# Side-chain replacements in a minibinder against a Lentinula edodes BTB domain-containing protein

The starting design is a helical minibinder of 65 residues that rests its first helix against a BTB domain-containing protein from Lentinula edodes. All structures and binding outcomes described here are computed, not measured.

Target sequence: MSIAISRLAETKQIPYYRIAVLQSFDNVMFVVDKEDLEVATSGFPPATTPSNVGEVSPLPERSNVLNILFQYVGTQSHQPVLNQIEFALILKVAEAAEKYKVHKAIVAVQFQLR

Starting design: SIKNRLINITYALAIISAYQVKQAIKKLEKEGKPGNEEIIEGLEELIEDIEEAAEETVEAIEEAN

Binder Asn4, Arg5, Ile7 and Asn8 lie along the target segment from Glu10 to Ile14. Further along the helix, Tyr11, Ala12, Leu13, Ile15, Ile16 and Tyr19 cover a largely nonpolar surface formed by target Ile5, Tyr16, Ile19, Val21, Met29, Val31, Gly54 and Val56. Each variant is made from, and compared with, the best design so far, called the parent sequence.

## 1. Tyr19His

Binder Tyr19 rests against target Val56. Tyr19His is likely beneficial for binding and is carried forward. Histidine keeps that contact and hydrogen-bonds to the backbone of target Gly54, suggesting that a compact polar ring suits this loop. Binder Glu51 also gains a hydrogen bond to target Tyr16.

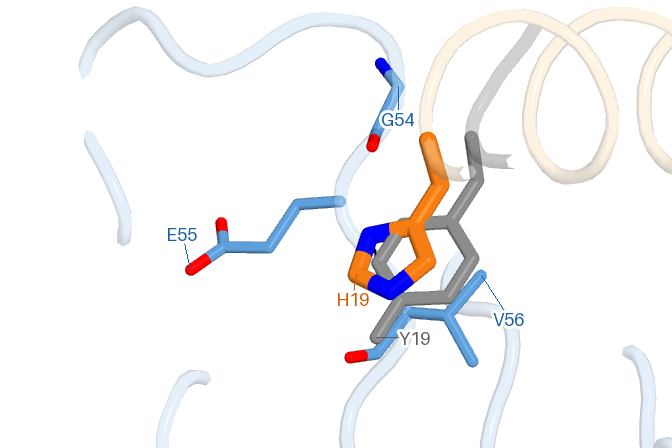
Tyr19His beside target Gly54, Glu55 and Val56, with the old side chain gray, the new one orange and target residues blue. Here and below, any dashes link polar atoms that lie close in one sampled model; a bond that most other predictions lack is treated as absent in the text.

## 2. Ile15Asp

Binder Ile15 sits among target Tyr16, Ile19, Val21 and Gly54. The model indicates that Ile15Asp greatly weakens the interface, and it is discarded. No reliable binding arrangement emerges, probably because a carboxylate is costly to bury among nonpolar groups.

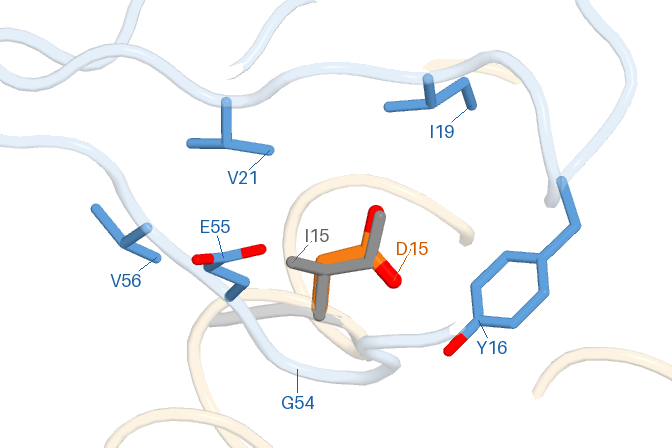
Ile15Asp, overlaid on the parent's pose, near target Tyr16, Ile19, Val21 and Gly54.

## 3. Ser1Asp/Ala12Leu

Binder Ser1 grazes target Glu10, and Ala12 contacts target Val31. Carrying Ser1Asp/Ala12Leu, the design is probably a much weaker binder, so the parent sequence stays. Its placement becomes uncertain. Leucine may crowd the space beside Val31, or aspartate may repel Glu10, but these effects cannot be separated.

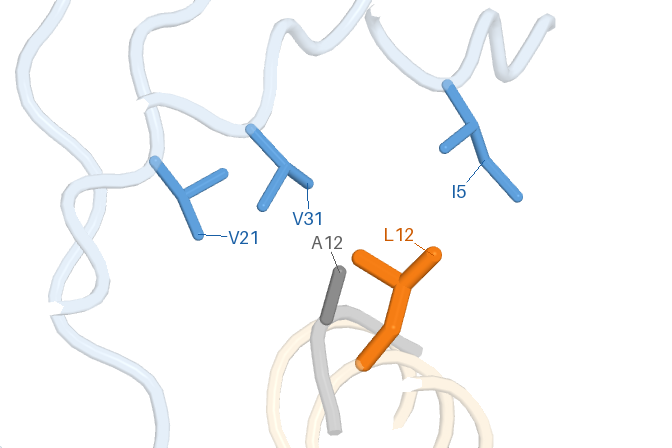
Ala12Leu with target Ile5, Val21 and Val31.

## 4. Ala18Arg

Binder Ala18 has only marginal contact with target Gly54. After Ala18Arg, the binder is expected to hold on about as tightly as before, and the replacement is not kept. Arginine hydrogen-bonds to the backbone of target Val53, and binder Asn4 and Asn8 gain bonds to the target backbone. Losing the His19 bond to Gly54 and the Arg5 salt bridge to target Glu10 may offset these gains.

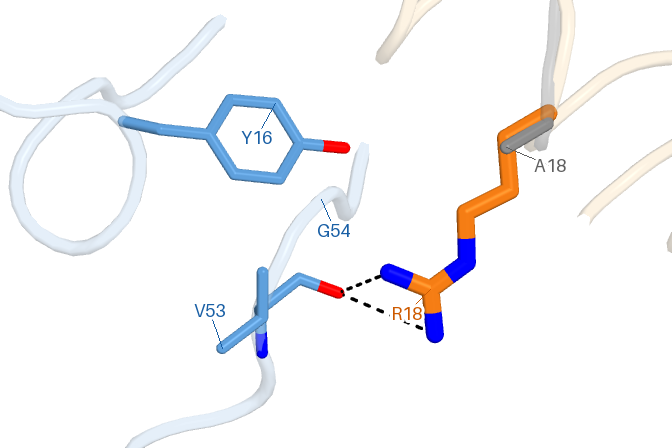
Ala18Arg with target Tyr16, Val53 and Gly54.

## 5. Ile16Phe

Binder Ile16 contacts target Val21 and Met29. Ile16Phe is likely detrimental to binding and is dropped. Phenylalanine retains Met29 but trades Val21 for target Ile3, so the flat ring may fit this surface less well than a branched aliphatic chain.

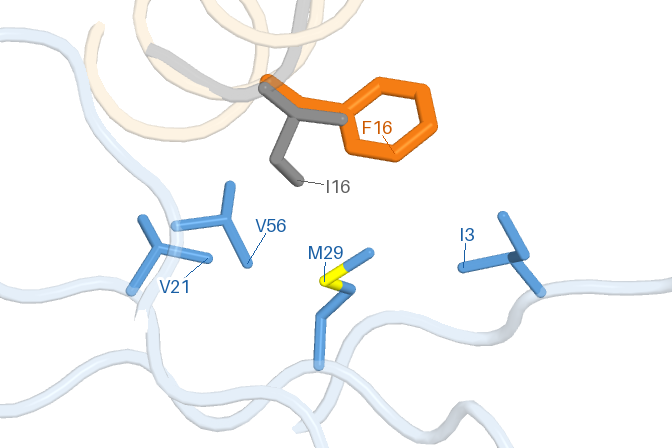
Ile16Phe with target Ile3, Val21, Met29 and Val56.

## 6. Glu51Leu

Binder Glu51, on the second helix, hydrogen-bonds to target Tyr16 and touches target Val53. In the model, Glu51Leu weakens the interface, so glutamate stays. Leucine touches both residues, and binder Lys22 reaches target Gly54, but these contacts apparently do not make up for the lost hydrogen bond.

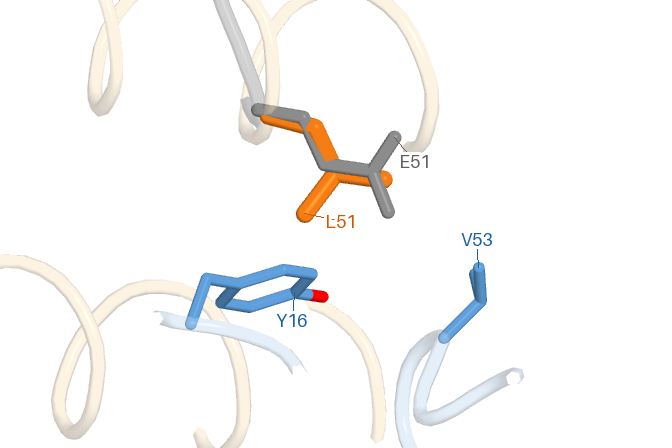
Glu51Leu with target Tyr16 and Val53.

## 7. Glu51Trp

The same glutamate, bonded to target Tyr16 and adjoining Val53, now becomes tryptophan. The variant is probably a weaker binder than the parent sequence and is set aside. Tryptophan lies against Tyr16 without bonding to it, while binder Ile15 loses Tyr16 and His19 loses target Gly54. Both replacements at position 51 point to the value of a hydrogen-bond partner for the tyrosine.

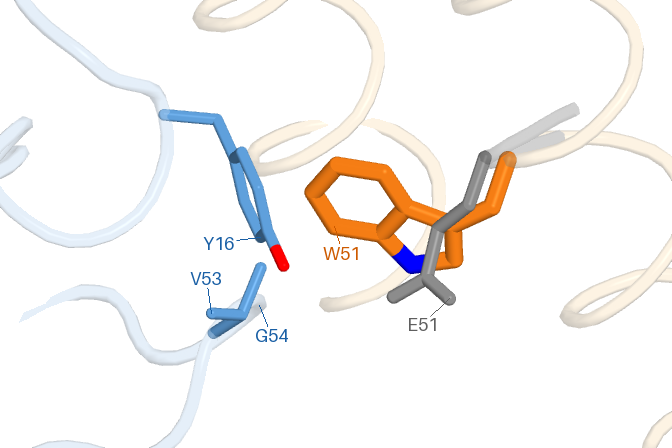
Glu51Trp with target Tyr16, Val53 and Gly54.

## 8. Ile15Val

Binder Ile15, surrounded by target Tyr16, Ile19, Val21 and Gly54, is shortened by one carbon. After Ile15Val, the binder is predicted to hold on more tightly, and this becomes the parent sequence. Valine keeps the same neighbors, while binder His19 gains contact with target Glu55 and binder Glu62 hydrogen-bonds to target Gln13. A smaller side chain that remains nonpolar may let the helices settle more comfortably.

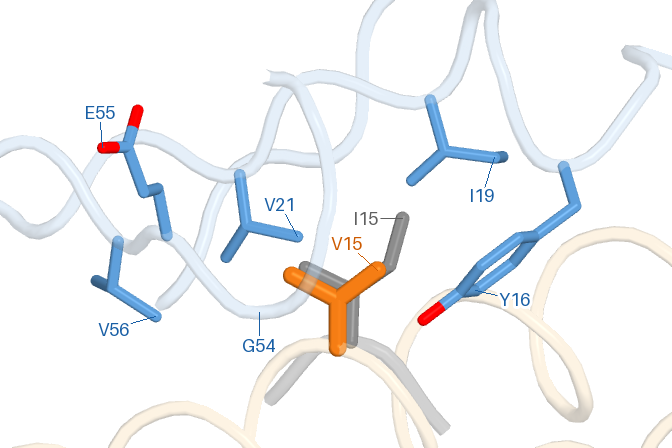
Ile15Val with target Tyr16, Ile19, Val21 and Gly54.

## 9. Asn4Thr/Ala12Leu

Binder Asn4 lies against target Lys12 and Gln13, and Ala12 against target Val31. Asn4Thr/Ala12Leu is likely very detrimental to binding and is rejected. The model finds no dependable placement. Leucine at position 12, shared with variant 3, is the natural suspect, although it is never tested alone.

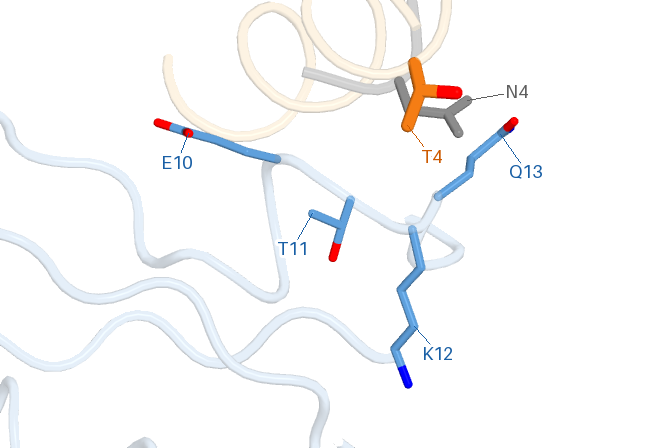
Asn4Thr beside the target segment from Glu10 to Gln13.

## 10. Glu55Phe

Binder Glu55, on the second helix, only brushes target Tyr16. According to the model, Glu55Phe leaves the interface about as strong as before, and it is not adopted. Phenylalanine makes fuller contact with the tyrosine, but extra nonpolar surface here appears to add little.

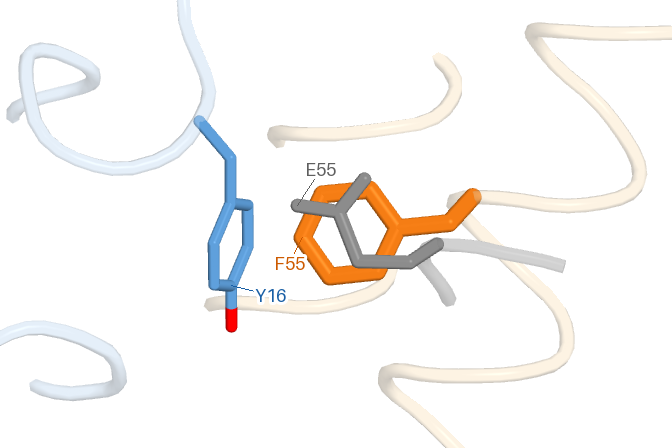
Binder Glu55Phe beside target Tyr16.

## 11. Tyr11Ser

Binder Tyr11 spans target Pro15, Tyr16 and Ile19. With Tyr11Ser, the design is probably a far weaker binder, so tyrosine is retained. The complex is no longer reliably predicted. Serine keeps a hydroxyl but lacks the ring, which presumably supplies the important packing.

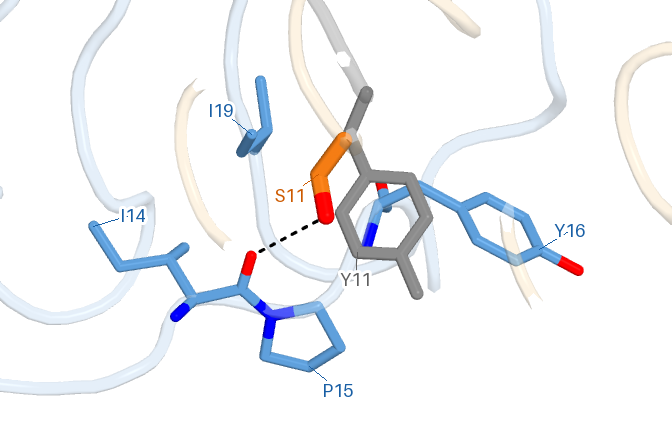
Tyr11Ser with target Ile14, Pro15, Tyr16 and Ile19.

## 12. Ala14Asn

Binder Ala14 touches target Tyr16. After Ala14Asn, the computed hold on the target is about the same, and the parent sequence stands. The binder adopts a different pose, with asparagine touching target Val28 and hydrogen-bonding to the backbone of Asn27 and Met29. The result therefore says little about how asparagine suits the original site.

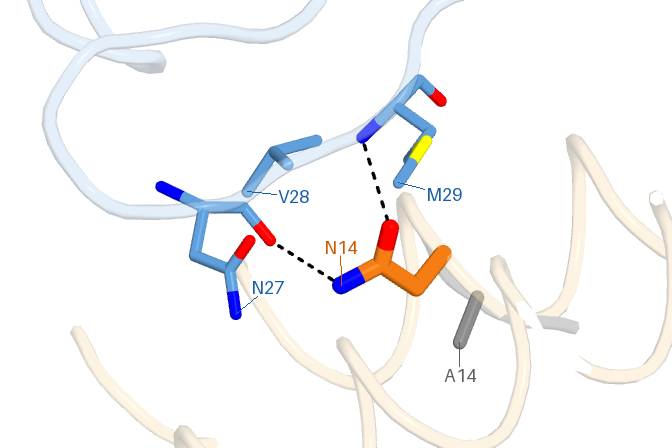
Ala14Asn with target Asn27, Val28 and Met29, the parent binder overlaid on the variant's pose.

## 13. Asn8Asp/Glu62Ser

Binder Asn8 hydrogen-bonds to the backbone of target Ala9, Lys12 and Ile14, while Glu62 bonds to target Gln13. Asn8Asp/Glu62Ser is likely highly detrimental to binding, and neither replacement is kept. No convincing complex results. Aspartate cannot donate hydrogen bonds to backbone carbonyls as asparagine can, a plausible cause, though shortening Glu62 may contribute.

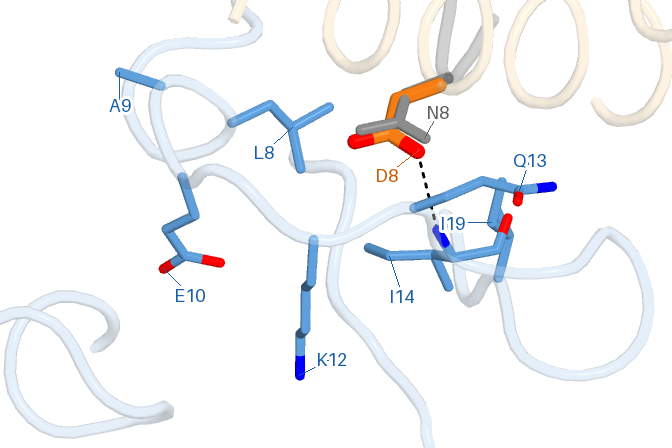
Asn8Asp beside target Ala9, Lys12, Gln13 and Ile14.

## 14. Asn8Tyr

Binder Asn8, bonded to the backbone of target Ala9, Lys12 and Ile14, is now replaced alone. The model suggests that Asn8Tyr severely weakens the interface, and it is discarded. The binder's position is again poorly defined. Like aspartate, the bulky tyrosine probably cannot reproduce the amide's hydrogen-bond network.

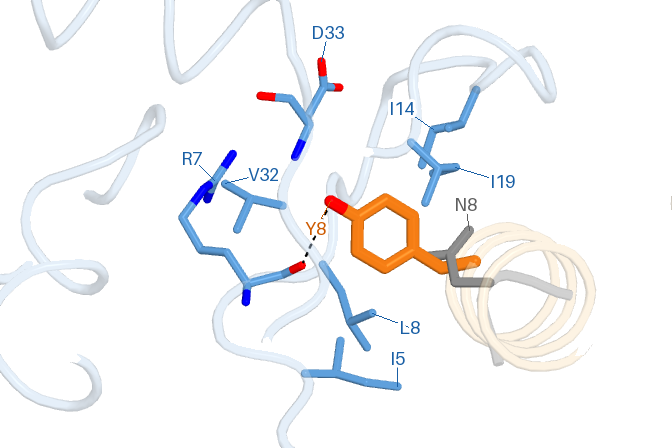
Asn8Tyr with target Ile5, Leu8, Ile14 and Ile19.

## 15. Ile7Met/Ala18Val

Binder Ile7 leans on target Gln13, and Ala18 skims target Gly54. Carrying Ile7Met/Ala18Val, the design is probably a stronger binder, and it becomes the parent sequence. Methionine maintains the Gln13 contact and valine meets Gly54 more fully, although the Glu62 bond to Gln13 disappears. Closer packing may explain the gain, but neither replacement can be credited individually.

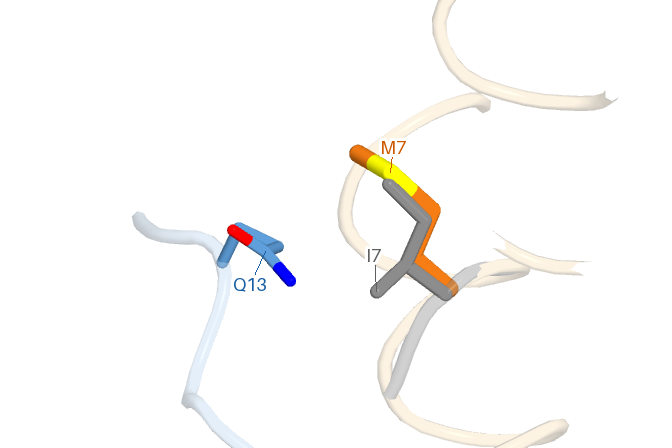
Ile7Met beside target Gln13.

## 16. Glu62Arg

Binder Glu62 now has no consistent contact with the target. After Glu62Arg, the binder is expected to hold on about as tightly as the parent sequence, which is retained. Arginine restores a hydrogen bond to target Gln13, and binder Tyr11 gains contact with target Ile14. Together with variant 15, this suggests that the bond from position 62 matters little.

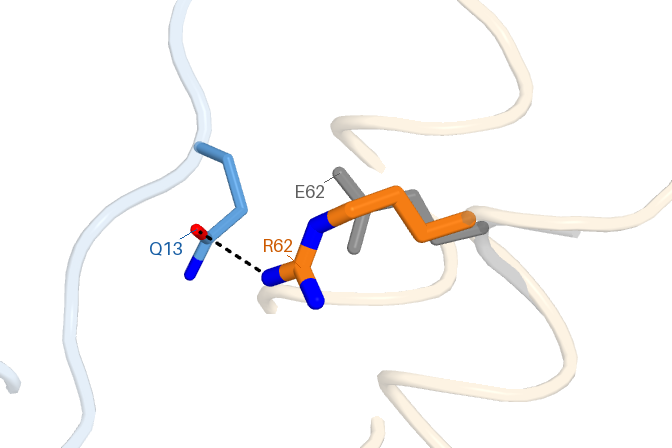
Glu62Arg beside target Gln13.

## Final design and target preferences

The best design is variant 15, carrying Ile7Met/Ile15Val/Ala18Val/Tyr19His. It is predicted to bind far better than the starting design, with a confidently modelled interface.

Final design: SIKNRLMNITYALAVISVHQVKQAIKKLEKEGKPGNEEIIEGLEELIEDIEEAAEETVEAIEEAN

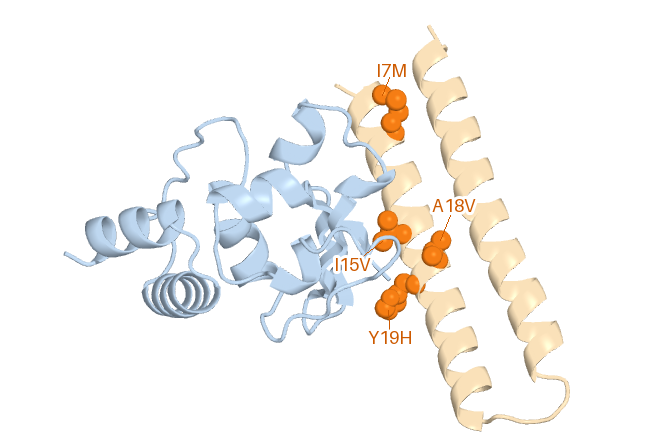
The final complex, with the target pale blue, the binder pale orange and side chains that differ from the start as orange spheres.

The predictions favor a closely fitted nonpolar helix face with hydrogen bonds at either end. At its center, binder Tyr11 supplies a ring against target Pro15, Tyr16 and Ile19, Val15 a compact nonpolar group against Tyr16, Ile19 and Val21, and Ile16 a branched chain against Val21 and Met29. At the ends, the amide of binder Asn8 engages the backbone of target Ala9, Lys12 and Ile14, and His19 engages the Gly54–Val56 loop. Binder Glu51 provides a polar partner for target Tyr16, and Met7 and Val18 are favored as a pair.

The models argue against tyrosine at binder position 8, serine at 11, aspartate at 15, phenylalanine at 16 and large nonpolar residues at 51. Aspartate at 8 and leucine at 12 also look unfavorable, although each appears only alongside another replacement. Added contacts from Arg18, Phe55 or Arg62 bring no predicted benefit.